# Side-chain edits in a minibinder against the YdaS antitoxin

The target is YdaS, the antitoxin of the YdaST toxin-antitoxin system from Novosphingobium.

Target sequence: MRMDHQTIITDLGGIRALARKLGHNSHTTVQAWFDRNRIPLDRWEEVLGAAKNEGSALSVSDLLPQELRDAAA

Starting binder sequence: YEELDYESYPTFEEFRRARNERLKRRSVERLTPLIFDYHVTELGMPDTPENYRRLRRMIFRYEDRMRRKQPYTPAEDEDDPDYRRWRRAQQ

Predicted structure:
């Protein structure tokens, strides 16, 4: 199921908590993702890793925009 | 983009375009295997090299469109960490 990226960040504890889980020195990178409602593609692996470490069922399918879900068509 | 030579770009706009193109390609290369695995295992896409290449092109076009929707203005150069480095390299 596709989720809004702002919702994903909130579900992982919010901007600052996610930044700490990712090992970032500050919250500003995750803040930018939240403000734009878009986690860049090259950051998906680290977000999925952080989610797995806390027992979240978050998967790549939750991050996919609908356009990329329909790719097989 | 860390491998880009600042001196090779007479304007920062040229550097920024090359950097953004490289970041786009890296994003696609890193994520295509994960997204392909999802399509094969959950959406029934046949596991073929042709489908992998087709999906990679679709991801590339998607990321390209998303990066173009975030327009850049020259006033933002002062906030860009590469701008100061690029300026110094022009001396």
């Amino acid at each position: 199921m596709r989720m809004d990226h702002q919702t994903i960040i909130t579900d992982l504890g919010g901007i600052r908590a996610l930044a700490r889980k990712l090992g970032h020195n500050s919250h500003t990178t995750v803040q930018a993702w939240f403000d734009r409602n878009r986690i860049p593609l090259d950051r998906w692996e680290e977000v999925l890793g952080a989610a797995k470490n806390e027992g979240s069922a978050l998967s790549v399918s939750d991050l996919l925009p609908q356009e990329l879900r329909d790719a097989a068509a | 983009y860390e491998e880009l030579d600042y001196e090779s770009y007479p304007t920062f706009e040229e550097f920024r375009r090359a950097r953004n193109e490289r970041l786009k390609r890296r994003s696609v290369e890193r994520l295509t295997p994960l997204i392909f695995d999802y399509h094969v295992t959950e959406l029934g896409m046949p596991d073929t090299p042709e489908n992998y290449r087709r999906l990679r092109r679709m991801i590339f076009r998607y990321e390209d469109r998303m990066r173009r929707k975030q327009p850049y203005t020259p006033a933002e150069d002062e906030d860009d960490p590469d701008y100061r480095r690029w300026r110094r390299a022009q001396q």

All structures and binding changes described here are computed predictions, not measurements.

## Helix 1 and the loop beyond helix 2

H39L alters a histidine in binder helix 1 that hydrogen-bonds to the backbone of target Leu68 and rests against Ala71. Compared with the starting design, predicted binding is stronger. Leu39 gives up the hydrogen bond and lies against target Arg69, while binder Tyr62 gains contact with target Glu67. Nonpolar packing probably serves this site better than a polar group does. This variant becomes the current lead.

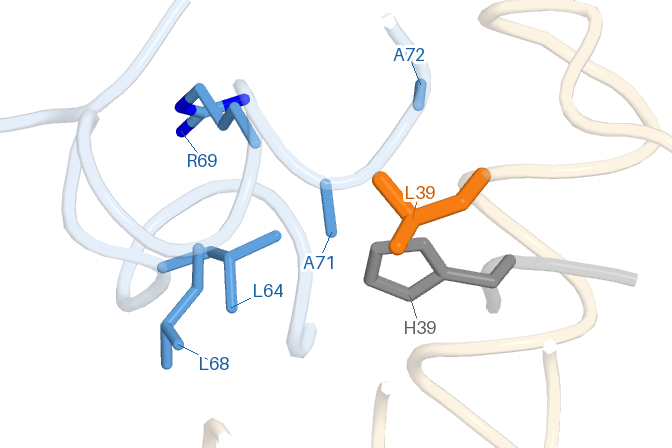
H39L beside target Leu64, Leu68, Arg69, Ala71 and Ala72, with the old side chain gray, the new one orange and target residues blue. The close-ups each come from a single predicted structure, whose polar contacts are dashed; the discussion ignores those that don't recur across predictions.

S27N replaces a helix 1 serine that sits against target Leu41 and Asp42. The predicted outcome is a loss of binding. Asn27 touches only Asp42, and binder Tyr62 parts from target Glu67. The larger side chain may fit poorly here, and the edit is dropped.

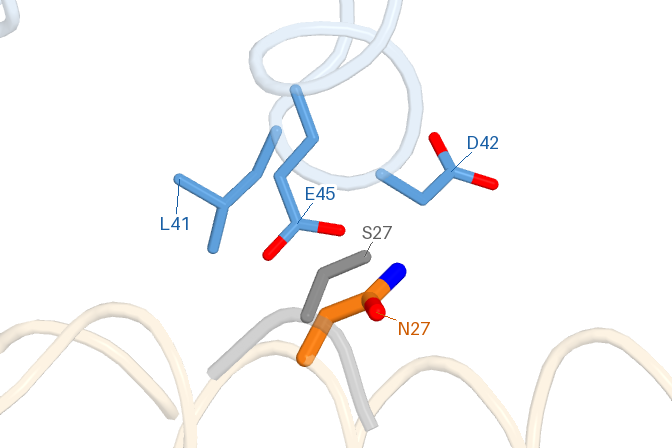
S27N with target Leu41, Asp42 and Glu45.

L34M changes a helix 1 leucine that only grazes target Val60 in the current lead. In the model, the binder appears to hold the target just as tightly. Met34 makes fuller contact with Val60, but exchanging one hydrophobic side chain for another seems to add little. Leu34 stays.

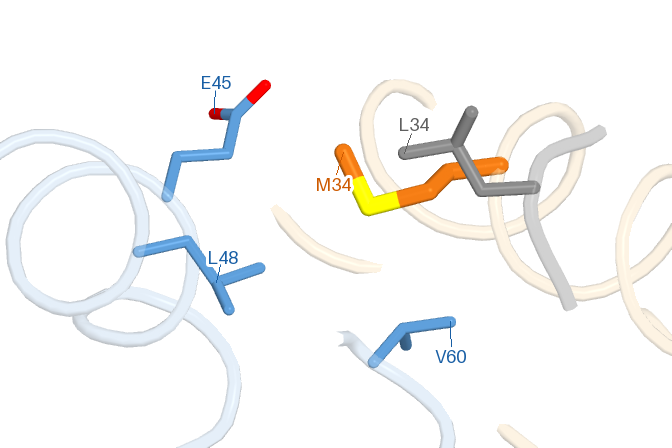
L34M with target Glu45, Leu48 and Val60.

F36Y/Q70Y edits two binder residues. Phe36, in helix 1, has no consistent contact with the target, whereas Gln70, in the loop after helix 2, lies against target Arg36 and hydrogen-bonds to Arg38. Relative to the current lead, computed binding is stronger. Tyr36 still makes no lasting contact, but Tyr70 meets both arginines, which are plausible partners for an aromatic ring. Binder Tyr72 gains a hydrogen bond to target Asp42 and binder Ala75 reaches target Thr28 and Thr29, although binder Glu63 loses its salt bridge to target Arg38. Neither edit can be credited separately, and both are carried forward.

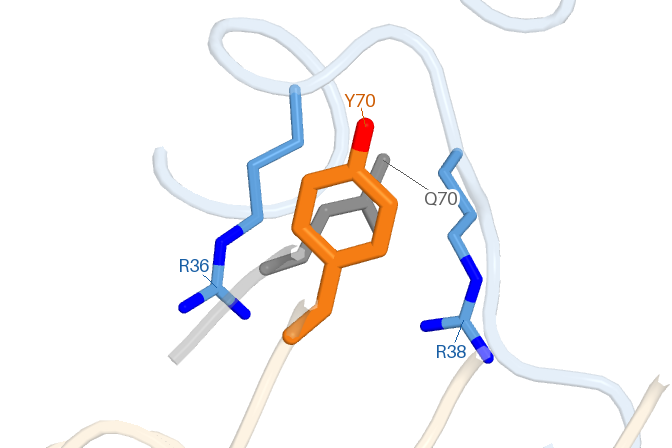
Q70Y with target Arg36 and Arg38.

## Helices 1 and 2 and the adjoining loop

S27M/M58R replaces binder Ser27, now only brushing target Leu41 and Asp42, and Met58 of helix 2, which rests on target Ala71. The expected result is a large loss of binding. Met27 reaches target Leu41, Trp44 and Glu45, and Arg58 stays on Ala71. However, binder Tyr38 loses its hydrogen bond to target Arg69, and the backbone of binder Ala75 and Glu76 lets go of target Thr29. Changes so far apart suggest that the binder has shifted. The pair is rejected.

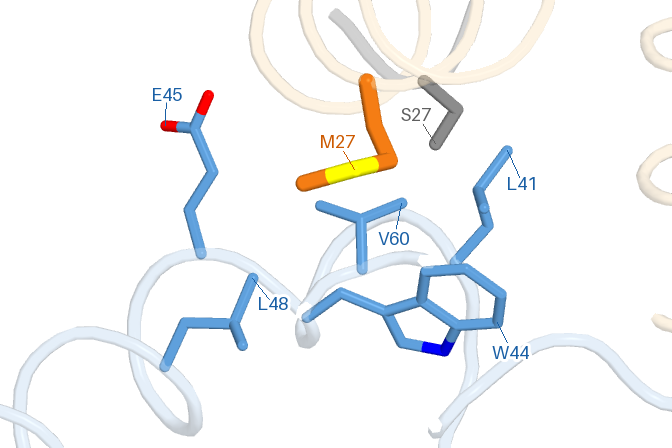
S27M with target Leu41, Trp44, Glu45, Leu48 and Val60, the old binder superimposed on the new pose.

S27D/Y62M changes the same serine along with binder Tyr62, a helix 2 residue that contacts target Leu41, Pro65 and Leu68. With these edits, the binder is predicted to bind far less tightly. The model cannot place it reliably, so no new contacts can be read. An acid near target Asp42 and the removal of a broad aromatic surface are both possible causes. Neither edit is kept.

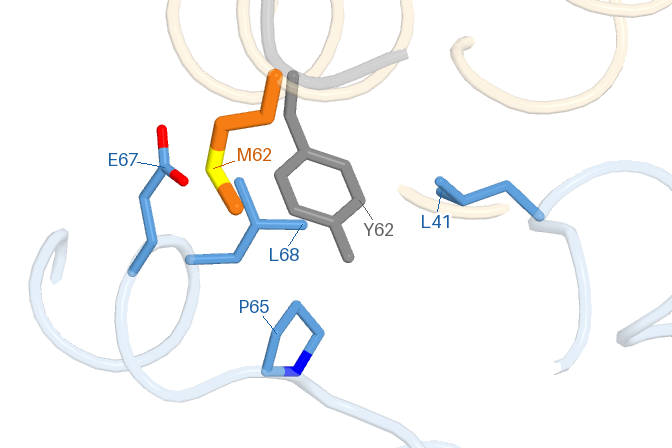
Y62M with target Leu41, Pro65, Glu67 and Leu68, the variant superimposed on the earlier design's pose.

Y70N exchanges the binder's loop tyrosine, which lies against target Arg36 and Arg38. Against the current lead, modelled binding is weaker. Asn70 reaches only Arg36, presumably offering less surface than the ring. This supports keeping Tyr70, though it does not show whether F36Y contributed to the earlier gain.

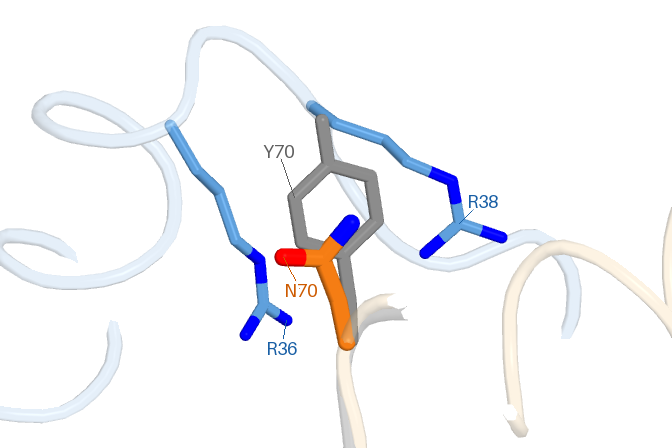
Y70N with target Arg36 and Arg38.

S27M, this time alone, replaces the serine that lightly contacts target Leu41 and Asp42. The computed outcome is a loss of binding. Met27 presses on both residues, but binder Leu31 loses contact with target Trp44, so extra bulk may hold the neighboring helical turn away. The decline is smaller than with S27M/M58R, suggesting that M58R added to the loss in that pair. Ser27 remains.

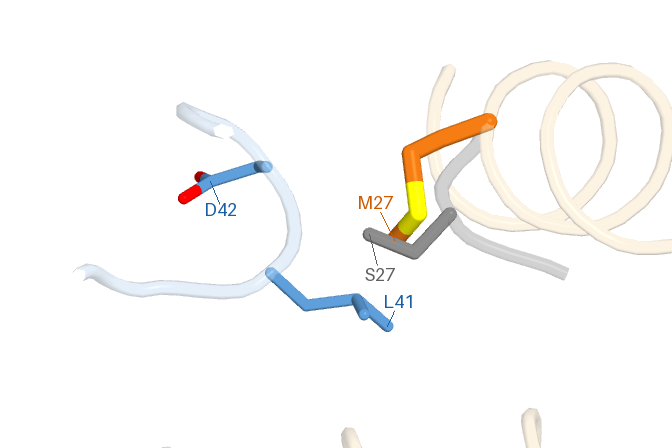
S27M with target Leu41 and Asp42.

R54F replaces a helix 2 arginine that hydrogen-bonds to the backbone of target Ala71. In the prediction, the binder appears to grip the target less tightly. Phe54 cannot donate that bond and hardly reaches Ala71. Binder Leu39 and Met58 also separate from target Arg69 and Ala71, respectively. The arginine probably helps tether this end of the target, and it is retained.

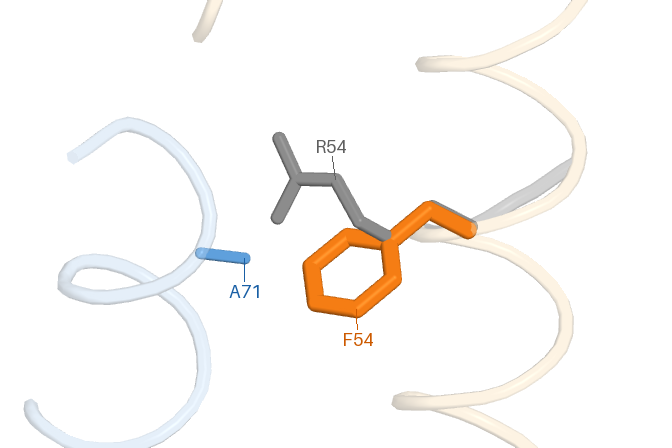
R54F with target Ala71.

F60R changes a helix 2 phenylalanine that makes no persistent contact with the target. Predicted binding is stronger than for the current lead. Arg60 makes no lasting contact either, so local interactions do not explain the gain. Farther along the binder, Glu76 forms a salt bridge with target Arg43 and Asp79 makes a backbone-to-backbone hydrogen bond with target Asn25. Binder Tyr70 meanwhile leaves target Arg38, and binder Ala75 leaves target Thr28 and Thr29. The effect may be an indirect resettling of this segment. F60R joins the current lead.

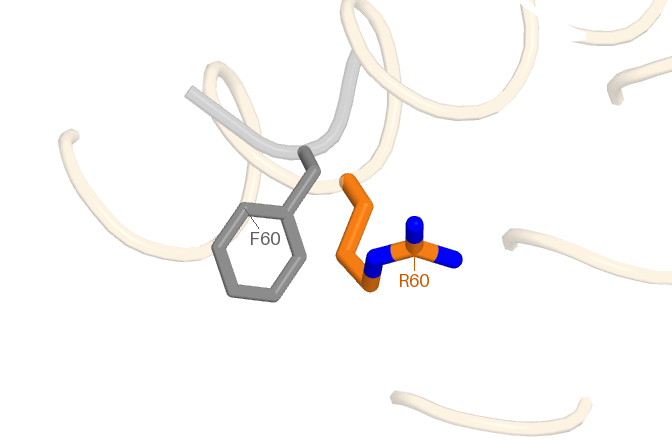
F60R, with no target residue near enough to be drawn.

## The hydrophobic face of helix 1

L39Q replaces the binder leucine that now rests against target Arg69 and Ala72. The modelled outcome is a large loss of binding. Gln39 stays on Ala72 and hydrogen-bonds to the target's Leu68 backbone, as the original histidine did, but it leaves Arg69. Binder Arg54 also loses its bond to target Ala71. Both polar residues make the Leu68 bond and both trail leucine, which suggests that the bond does not repay the cost of burying a polar group. Leu39 is kept.

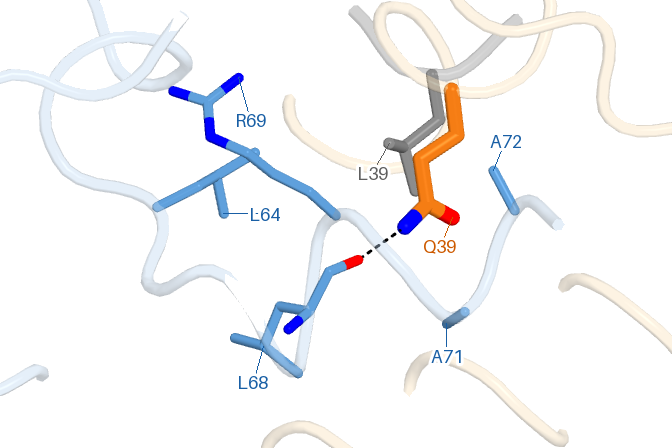
L39Q with target Leu64, Leu68, Arg69, Ala71 and Ala72.

L31E alters a binder leucine that nestles against target Leu41 and Trp44. With this edit, the binder is expected to bind much less tightly. Glu31 still touches Leu41, but it loses Trp44 and brings a negative charge close to target Glu45. Binder Ile59 and Tyr62 also come away from Leu41. Charge repulsion and disruption of a hydrophobic cluster probably act together, and the edit is discarded.

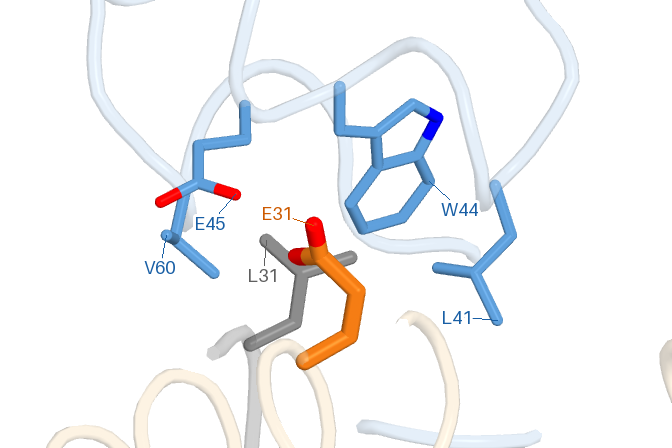
L31E with target Leu41, Trp44, Glu45 and Val60.

## Helices 2 to 4

E78T changes a helix 3 glutamate whose backbone hydrogen-bonds to target Asn25. Compared with the current lead, computed binding is weaker. Thr78 makes only glancing contact with Asn25, and binder Ile35 and Ile59 lose touch with target Val60 and Leu41, respectively. Because the lost bond came from the backbone, the cause may be conformational: threonine's branched side chain is less comfortable in a helix. Glu78 stays.

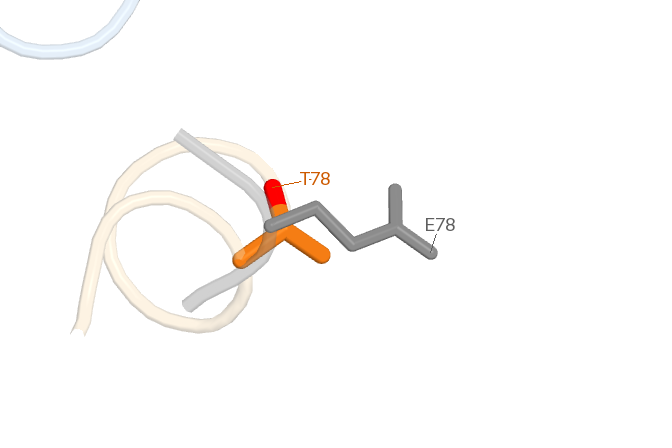
E78T, with no target residue within drawing range.

R54W/Y83Q replaces binder Arg54, the hydrogen-bond donor to the target's Ala71 backbone, and Tyr83 of helix 4, which skims target Asn25. The predicted result is a large loss of binding. Trp54 lies on target Ala71 and Ala72 without the hydrogen bond, and Gln83 has no stable contact. Binder Leu39, Leu43 and Met58 lose contacts along target Arg69 to Ala72. The resemblance to R54F suggests that a ring suits position 54 poorly, but the share due to Y83Q is unknown. Both edits are dropped.

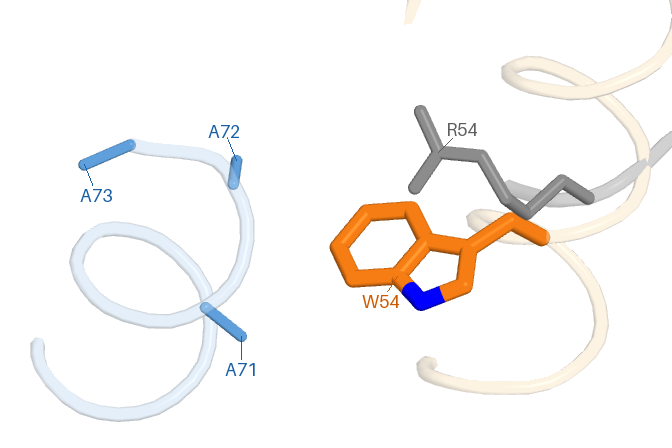
R54W with target Ala71, Ala72 and Ala73.

R67Q edits a helix 2 arginine that rests on target Pro40 and forms a salt bridge with Asp42, while sitting near the similarly charged Arg43. In the model, the binder appears to bind less tightly. Gln67 hydrogen-bonds to Asp42 but misses Pro40, and binder Glu76 switches its salt bridge from target Arg43 to Arg36. The ion pair and packing of Arg67 seem to outweigh any repulsion from Arg43, so it is retained.

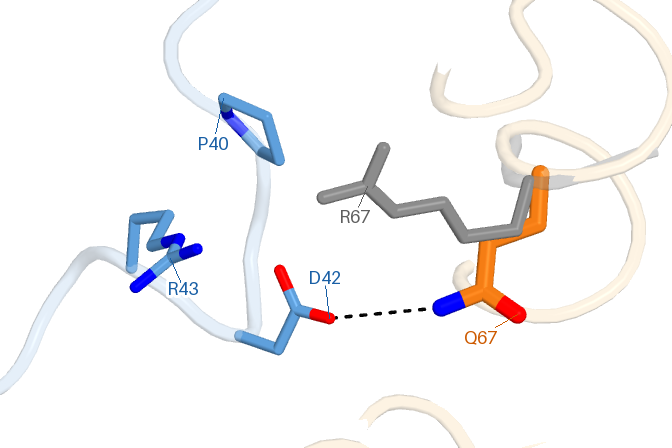
R67Q with target Pro40, Asp42 and Arg43.

D79E lengthens a helix 3 aspartate that fits against target His24, Ser26 and Thr29. Asp79 hydrogen-bonds to the side chains and backbone of Ser26 and Thr29, and its own backbone pairs with that of target Asn25. Predicted binding is weaker than for the current lead. Glu79 still touches His24 and Thr29, but these hydrogen bonds vanish, as does the one from binder Glu78 to Asn25. The extra methylene probably carries the carboxylate past its partners. The edit is not adopted.

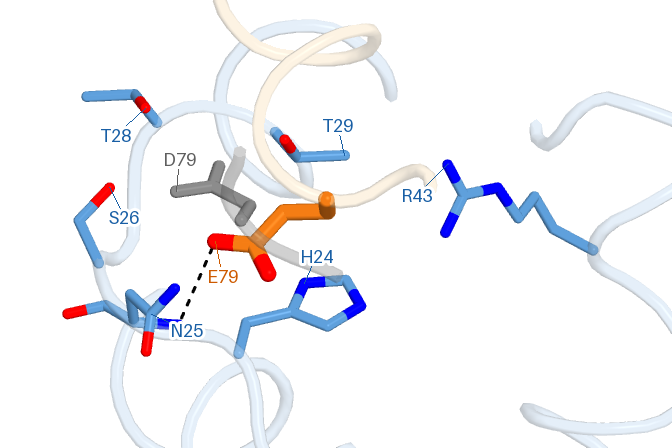
D79E with target His24, Asn25, Ser26, Thr28, Thr29 and Arg43.

## The assembled interface

The best design carries F36Y/H39L/F60R/Q70Y. It is predicted to bind far more strongly than the starting design, and its interface is modelled with confidence.

Final binder sequence: YEELDYESYPTFEEFRRARNERLKRRSVERLTPLIYDYLVTELGMPDTPENYRRLRRMIRRYEDRMRRKYPYTPAEDEDDPDYRRWRRAQQ

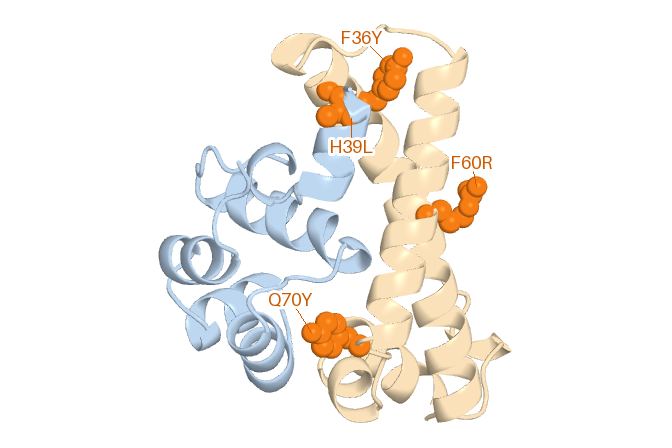
The final complex, with the target pale blue, the binder pale orange and side chains that differ from the start as orange spheres.

The predictions favor nonpolar binder side chains over the target's hydrophobic surface: Leu31 on Leu41 and Trp44, and Leu39 on Arg69 and Ala72. Binder Ile35, Tyr38, Met58, Ile59 and Tyr62 extend this packing, although none was edited alone. Position 34 accepts leucine or methionine, whereas position 27 does best with the small serine.

Around this core, the models favor polar groups of suitable length and charge. Binder Arg54 bonds to the backbone of target Ala71, binder Arg67 pairs with target Asp42, and binder Glu76 pairs with target Arg43. The short Asp79, preceded by Glu78, fits the target segment from His24 to Thr29. Tyrosine is preferred to asparagine at binder position 70, beside target Arg36. Arg60 helps for reasons that remain unclear, and the contribution of Tyr36 is unresolved.

The predictions argue against a charge at binder position 31, a polar residue at 39, larger side chains at 27, an aromatic ring at 54, glutamine at 67, threonine at 78 and a longer acid at 79. They also show that a new hydrogen bond or fuller contact at one position need not improve the interface as a whole.